# A minibinder for a dihydroorotate dehydrogenase domain

The target is a Cytophagales protein containing a dihydroorotate dehydrogenase catalytic domain. The binding site consists mostly of loops, with some strand and helix residues, and mixes hydrophobic and charged side chains. The binder is a helical protein of 88 residues. All structures and outcomes here are a structural model's predictions, plausible but untested by experiment.

Target sequence: MQLGPSLTLQNPVCLAAAPWQLPDGLGYEHLGAIFTKTVIMEPRPGSRGEGIIKVADASLLNTTDRRTDGAEQLVQEHLPQLRRHHVPVLVSITAPGIPGFRKIARYLAREAAGQIAGVEVYISSASTEKGFELTPRFVREAVEAVRNELGPDLALIVKLPPWPDHVRALGLAAQQGGATALAASNTLKALHLPEAGDPILGGLSGEALRPIALRCVYELAHDEQIKLPVIGTGGIFTAQHVRDYLRCGAAAVQVATGEWLEPGLSGRLATEWSETASEPETADNSAATWNS

Starting binder sequence: EEKKDYTYEIKDIISMALIKADYVGVKPDEDYEYLKKLIKKKEIILSKKELKEFLKRVERIAKKIEKKAGPDMVGYIKAEMKELKKKM

Structure prediction before any mutation:
């Protein structure tokens, strides 16, 4: 499956929000790709938020104003560690506006040349400061700015919000801006109300997000104007969840919360896919023919 | 001794320890309840001695998680503890 002019995946199972180091022996070499944690040009130390909160079974809230690592540290320290697994690495980026997207893309094009397979543009208000408006025009212009700085060869993925009624318009705008693939979805803006104290705002991930993210993938993959492959993200914990995303039209999937809860999960799912996919006759593969 | 602000580091570590303990079915104990109270504070400002005690409590919970679900389950917890120790 191609996600860009120079990026072909060996496996539909990818890891997103990857930690700095991934241990050997957990099957990460079987992944289609590794997506980094989201970085910004200048590191943001964060505010005194609540961190990560469990809000339901296998469902988490990443609280607002969390720390965001800088692009320089990622290039100097994180990329070498992730590249040890010999699978494509993509850098997830965010910025406070289009000039910011241009700046970080220019930095990566210069300083990460030959080390990355592409970039994922993280477009969401759930983990960033207010004042960042997400419209089809903004999406198109931000993607254009990133594409122009990266050049034509790197993969450019756009991570879309979990908004089933709007995701098609945003996906089309990303395509028009020069994206090579779409990912659905980001976390969903949500709230936790503790027994005492103020409400806690953040982004919902995990099991509770999966049906919403599945719907977003379905909408994107079945829109006749959208020609890009779609990556499914949200609540993936089992091989059946991988198959469910592929049935909805995803070309690939990203494991994130499941890996956080169970280190090695993405590698295990990728290994199981490789072993099952080499077997020629399962009914589970007919609706999810990855190479067709 | 001088106290330092470890709010983000400690909340991330506590979240992993408590959420993973629940996920694998480790029963709450005194260390669990201590961490549950600690994460509720808006700021976590500890001396070096208090930070060492915090790390011991997390290590005990991590050992229970490891015993129930294997060493890989605690890998991220151990990595974050290592990064926090560098700041001591």
């Amino acid at each position: 499956m191609q996600l860009g002019p120079s990026l072909t995946l060996q496996n539909p199972v990818c890891l997103a929000a990857a930690p700095w180091q991934l241990p050997d022996g957990l099957g990460y070499e079987h992944l289609g790709a590794i997506f980094t944690k989201t970085v910004i040009m200048e590191p943001r130390p964060g505010s005194r938020g609540e961190g990560i909160i469990k809000v339901a079974d296998a469902s988490l809230l990443n609280t607002t104003d969390r720390r965001t690592d800088g692009a320089e540290q990622l290039v100097q320290e994180h990329l070498p560690q992730l590249r040890r697994h010999h699978v494509p690495v993509l850098v997830s980026i965010t910025a406070p506006g289009i000039p910011g997207f241009r700046k970080i893309a220019r930095y990566l094009a210069r300083e990460a040349a030959g080390q990355i397979a592409g970039v994922e543009v993280y477009i969401s208000s759930a983990s960033t400061e207010k004042g960042f408006e997400l419209t089809p025009r903004f999406v198109r212009e931000a993607v254009e700015a990133v594409r122009n700085e990266l050049g034509p060869d790197l993969a450019l993925i756009v991570k879309l919000p979990p908004w089933p009624d709007h995701v098609r318009a945003l996906g089309l705008a990303a395509q028009q801006g020069g994206a090579t693939a779409l990912a659905a979805s980001n976390t969903l803006k949500a709230l936790h109300l503790p027994e005492a104290g103020d409400p806690i705002l953040g982004g919902l991930s995990g099991e509770a997000l999966r049906p919403i993210a599945l719907r977003c993938v379905y909408e994107l993959a079945h829109d006749e104007q959208i020609k890009l492959p779609v990556i499914g993200t949200g609540g993936i914990f089992t091989a059946q969840h991988v198959r469910d995303y592929l049935r909805c039209g995803a070309a690939a999937v990203q494991v994130a919360t499941g890996e956080w809860l169970e280190p090695g999960l993405s590698g295990r799912l990728a290994t199981e896919w490789s072993e099952t996919a080499s077997e020629p006759e399962t009914a589970d593969n007919s609706a999810a023919t990855w190479n067709s | 001794e001088e106290k330092k602000d470890y709010t983000y580091e400690i909340k991330d570590i506590i979240s992993m320890a408590l959420i993973k303990a629940d996920y694998v079915g480790v029963k709450p104990d005194e260390d669990y309840e201590y961490l549950k109270k600690l994460i509720k504070k808006k700021e976590i400002i500890l001396s070096k001695k208090e930070l060492k005690e915090f790390l011991k409590r997390v290590e005990r919970i991590a050992k229970k998680i490891e015993k129930k679900a294997g060493p890989d389950m605690v890998g991220y917890i151990k990595a974050e503890m290592k990064e926090l120790k560098k700041k001591m």

Each design mutates the working design, meaning the best binder so far.

## Contacts from binder helices 1 and 4

Ser15 in binder helix 1 hydrogen-bonds to the backbone of target Ile52, while Thr7 has no lasting contact. Should we expect Thr7Ser with Ser15Thr to leave binding intact, or change it?

Prediction: Change it, for the worse. The model finds no reliable placement for the binder. Threonine's extra methyl may crowd position 15, but neither mutation is tested alone. Both are dropped.

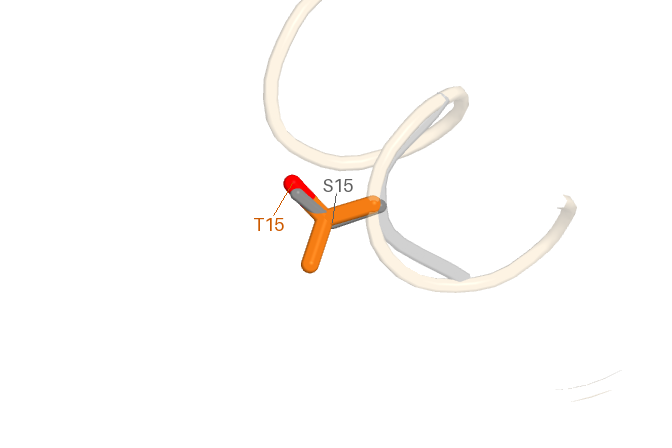
Ser15Thr, with the old binder overlaid on the new pose, the old side chain gray and the new orange; target residues, blue elsewhere, are too distant to draw. Dashes in these pictures mark polar contacts in a single prediction; the description keeps to bonds found in a majority of the models.

Consider Asp72Asn in helix 4, where the aspartate only grazes target Leu26 and Pro263. Does it raise, lower, or preserve binding?

Prediction: Raises it. Asn72 rests against Leu26, binder Tyr8 gains contact with target Arg67, and binder Asp12 forms a salt bridge with target Arg66. A neutral amide probably tolerates nonpolar neighbors better than a charge does. Asn72 joins the working design.

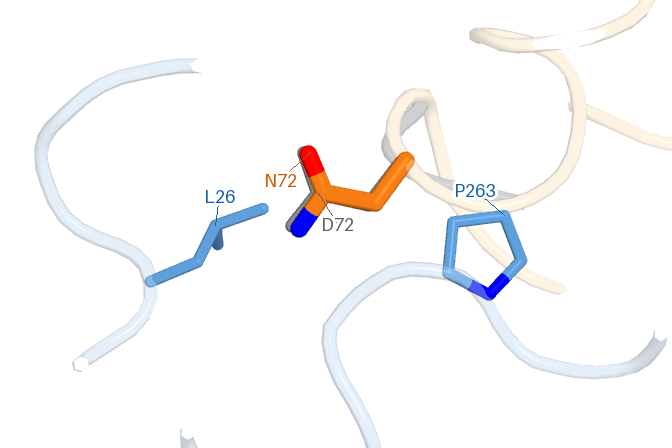
Asp72Asn with target Leu26 and Pro263.

Binder Ile19 nestles among target Ile52, Ile53, Lys54, Leu60 and Trp260, and binder Asp22 brushes Lys54. Binder Tyr76 lies against target Pro19, Glu259, Trp260 and Pro263, hydrogen-bonding to Glu259. In what direction, if any, would Ile19Met, Asp22Pro and Tyr76Phe move binding?

Prediction: Sharply downward, leaving no dependable pose. Proline may break helix 1, methionine may fit poorly, and phenylalanine lacks the hydrogen-bonding hydroxyl. Their effects cannot be separated, and none is kept.

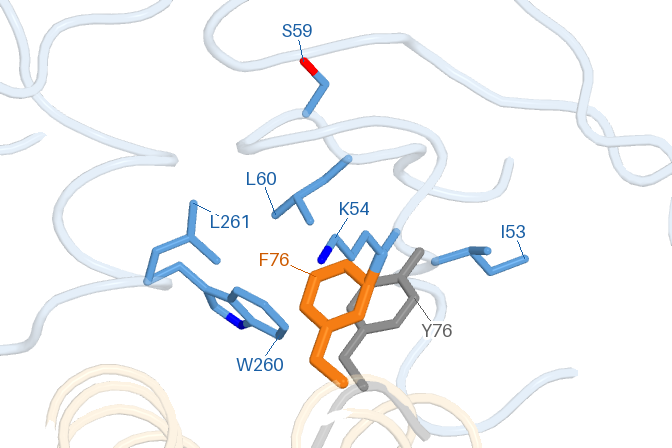
Tyr76Phe, with the old binder overlaid on the new pose, near target Ile53, Lys54, Leu60 and Trp260.

Binder Lys20 hydrogen-bonds to the backbone of target Trp260 and Leu261. Should we expect Lys20Leu to leave binding intact, or change it?

Prediction: Change it, for the worse. The binder's placement becomes uncertain. Leucine's side chain cannot make those bonds, a loss that may matter in this sequence context. The working design is unchanged.

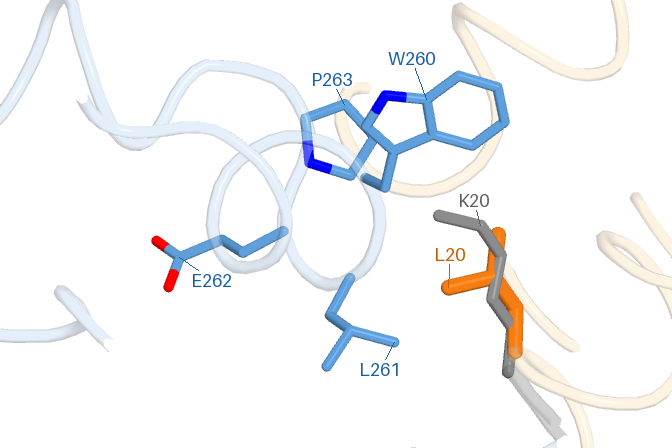
Lys20Leu with target Trp260, Leu261, Glu262 and Pro263.

Consider Tyr8Trp, Glu9Tyr and Ile19Arg. Tyr8 leans on target Arg66 and Arg67, Glu9 has no regular partner, and Ile19 occupies the patch around target Ile52 and Trp260. Do they raise, lower, or preserve binding?

Prediction: They lower it greatly, and no trustworthy complex emerges. Burying arginine's charge in a largely hydrophobic patch is a plausible cause, though the new aromatics could contribute. All three are discarded.

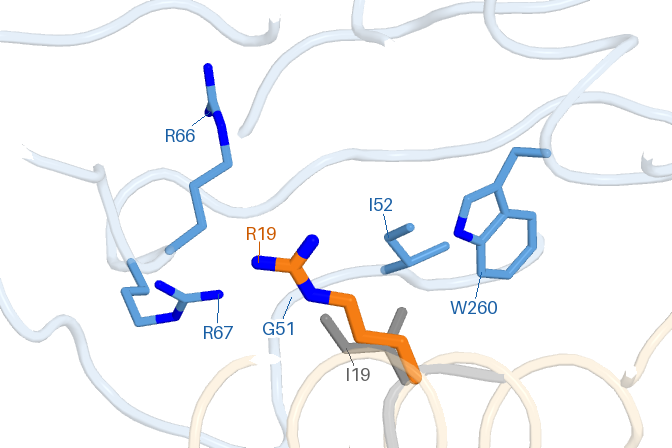
Ile19Arg, with the old binder overlaid on the new pose, near target Ile52, Arg66, Arg67 and Trp260.

Binder Asp5 forms a salt bridge with target Arg48. Binder Lys11 forms another with target Glu50 and hydrogen-bonds to the backbone of neighboring Gly49. Binder Met73 rests on target Glu262. In what direction, if any, would Asp5Trp, Lys11Arg and Met73Arg move binding?

Prediction: Steeply downward. The model cannot settle on a pose. Losing Asp5's charge pairing may hurt, as may either arginine's shape. None is carried forward.

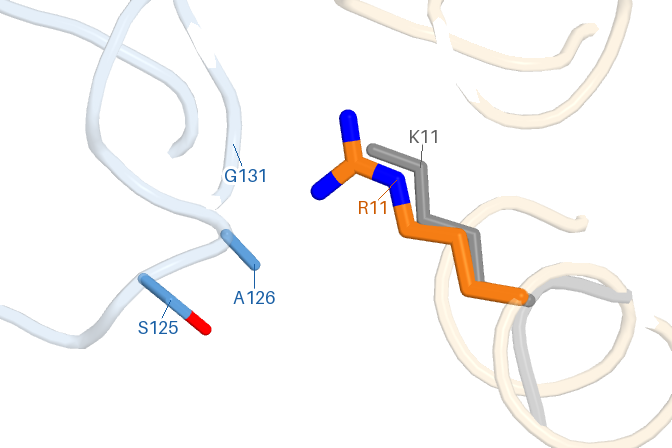
Lys11Arg, with the old binder overlaid on the new pose, near target Ser125, Ala126 and Gly131.

## The target's Gln21 and Arg48 loops

Ala79 in binder helix 4 makes no consistent target contact. Should we expect Ala79Ile to leave binding intact, or change it?

Prediction: Leave it roughly intact. Ile79 reaches target Gln21, and binder Tyr76 gains a hydrogen bond to target Tyr28. However, Tyr76 loses its packing against target Trp260, as does binder Lys11 against target Glu50. Gains and losses seem to cancel, and the mutation is not adopted.

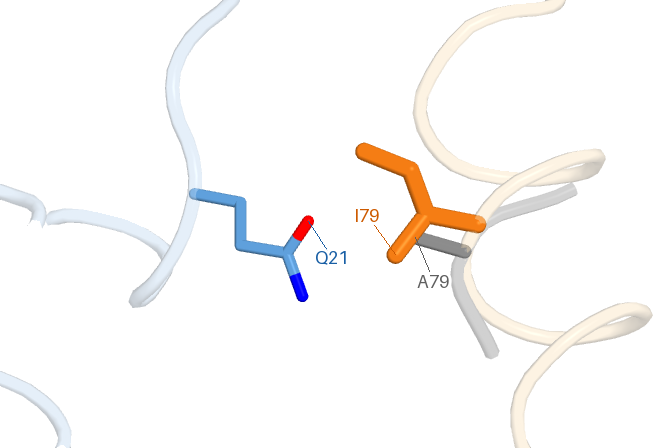
Ala79Ile with target Gln21.

Consider Asp5Leu, in the binder's opening loop, with Lys11Met in helix 1. The old residues pair with target Arg48 and Glu50, respectively. Do these mutations raise, lower, or preserve binding?

Prediction: They lower it. Leu5 finds no stable partner, Met11 merely skims Arg48, and the binder shifts, gaining some contacts but losing its Asp12 bridge to target Arg66. This charged loop appears to prefer complementary charges to hydrocarbon. Asp5 and Lys11 stay.

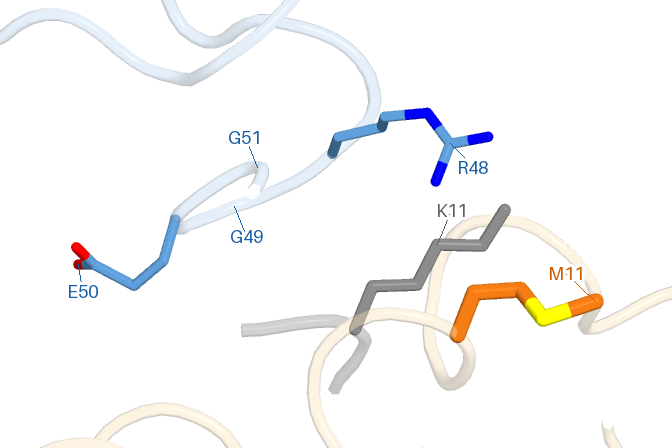
Lys11Met with target Arg48, Gly49, Glu50 and Gly51.

## Around target Leu261

Binder Lys20 bonds to the target backbone at Trp260 and Leu261, while Lys42, in a binder loop, scarcely reaches target Arg48. In what direction, if any, would Lys20Leu with Lys42Ile move binding?

Prediction: No direction; it stays about level. Leu20 settles against Leu261, and Ile42 remains peripheral. Binder Thr7 gains a hydrogen bond to Arg48, and binder Tyr8 bonds to the backbone of target Pro45 and Gly46, while binder Lys11, Asp12 and Ser15 lose contacts. Ile42 apparently offsets the cost of Leu20, though its own contacts do not explain how. The working design stands.

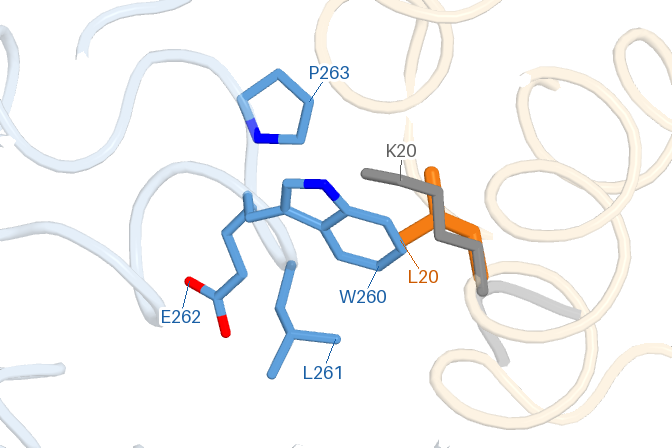
Lys20Leu, made alongside Lys42Ile, with target Trp260 through Pro263.

The working design thus still has Lys20 bonded to the target backbone, Lys42 at the fringe and Ala79 out of reach. Should we expect Lys20Leu, Lys42Ile and Ala79Ile together to leave binding intact, or change it?

Prediction: Change it, much for the better. The previous design's contact changes recur, and Ile79 now lies across target Gln21, Leu22 and Pro23, whereas alone it meets only Gln21. The other mutations may seat the binder so that isoleucine can cover this loop. All three enter the working design.

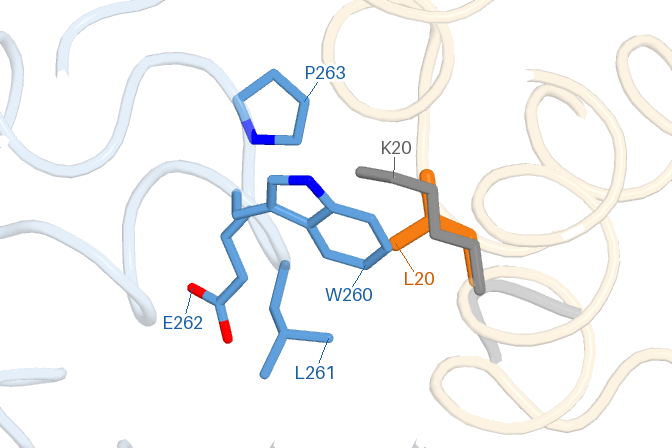
Lys20Leu, made alongside Lys42Ile and Ala79Ile, with target Trp260 through Pro263.

Consider Tyr23Asp in helix 1. The tyrosine touches target Ala58, Leu261 and Glu262, and hydrogen-bonds to Glu262. Does the mutation raise, lower, or preserve binding?

Prediction: Lowers it. Asp23 forms a salt bridge with target Lys54, and binder Ser15 regains its bond to target Ile52. These probably cannot repay the loss of the ring's broad contact and its hydroxyl. Tyr23 stays.

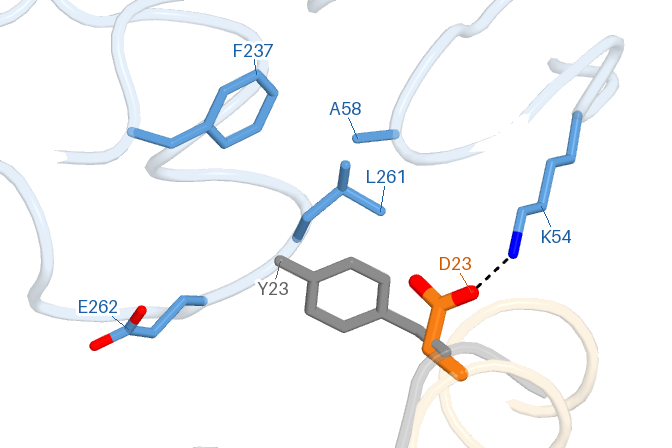
Tyr23Asp with target Lys54, Ala58, Phe237, Leu261 and Glu262.

## Target Pro23, Trp260 and their neighbors

Tyr32 in binder helix 2 has no persistent target contact, and Gly75 in helix 4 lightly touches target Pro23 and Pro263. In what direction, if any, would Tyr32Ala with Gly75Ala move binding?

Prediction: Upward. Neither position changes its contacts, although binder Asp22 gains a salt bridge to target Lys54. Alanine favors helices more than glycine and may steady helix 4, but neither mutation can be credited alone. Both are kept.

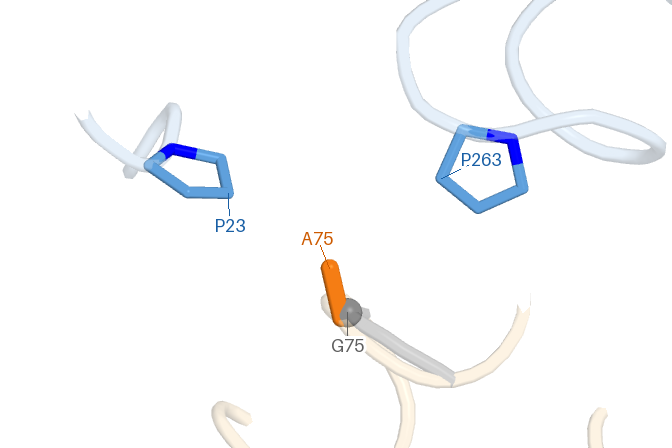
Gly75Ala with target Pro23 and Pro263.

Met16 in binder helix 1 sits against target Trp260. Should we expect Met16Trp to leave binding intact, or change it?

Prediction: Change it, for the worse. Trp16 still meets Trp260, and binder Ile42 gains packing against target Arg48, but binder Met73 loses target Pro263. The rigid ring may fit less comfortably than flexible methionine. Met16 stays.

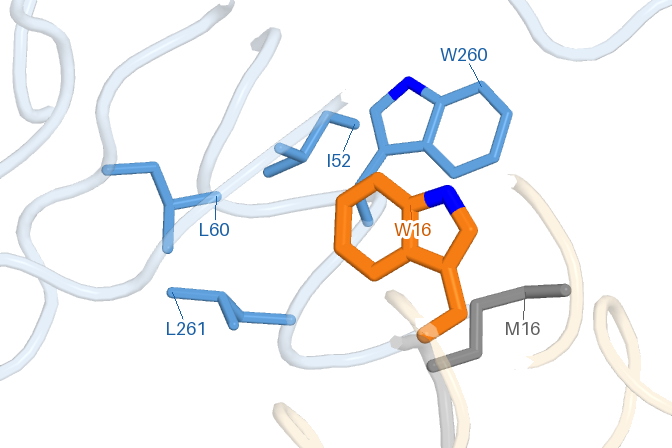
Met16Trp with target Ile52, Leu60, Trp260 and Leu261.

Consider Asn72Val with Tyr76Arg. Asn72 touches target Leu26. Tyr76 contacts target Pro19, Leu22, Pro23, Glu259 and Pro263, and hydrogen-bonds to target Tyr28 and Glu259. Does the pair raise, lower, or preserve binding?

Prediction: Lowers it greatly. Val72 keeps Leu26 and adds Pro263, but Arg76 retains only Pro19 and approaches the positive charge of target Lys37. Lost packing and repulsion make arginine the likelier cause, though it is not tested alone. Neither is kept.

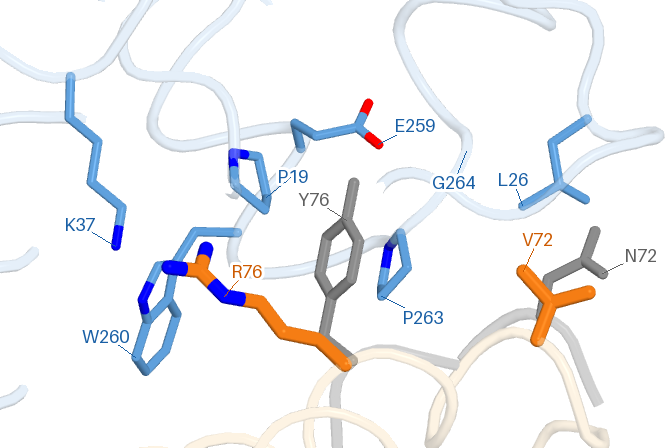
Tyr76Arg and Asn72Val with target Pro19, Leu26, Lys37, Glu259 and Pro263.

## The whole interface

The best design carries Lys20Leu, Tyr32Ala, Lys42Ile, Asp72Asn, Gly75Ala and Ala79Ile. Its interface is confidently modelled, and it is predicted to bind far better than the start.

Final binder sequence: EEKKDYTYEIKDIISMALILADYVGVKPDEDAEYLKKLIKKIEIILSKKELKEFLKRVERIAKKIEKKAGPNMVAYIKIEMKELKKKM

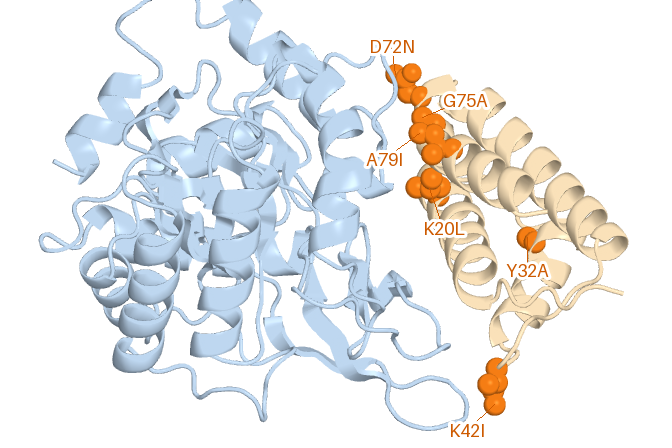
The final complex, with the target pale blue, the binder pale orange and side chains differing from the start as orange spheres.

The predictions favor a hydrophobic face on binder helix 1, with Met16 and Ile19 against target Trp260, and binder Tyr23 spanning target Leu261 and Glu262. On helix 4 they favor neutral Asn72 and a tyrosine at 76, whose ring meets the target's prolines while its hydroxyl makes hydrogen bonds. Binder Leu20, Ile42 and Ile79 help as a set, and Ala32 and Ala75 as a pair. The target's Arg48 loop suits polar partners, supplied by binder Asp5, Thr7, Tyr8 and Lys11.

The predictions disfavor making binder positions 5 and 11 both hydrophobic, placing tryptophan at 16, or trading the ring at 23 for aspartate. Arginine at 19 or 76 and proline within helix 1 also look best avoided, although that evidence comes only from combined mutations.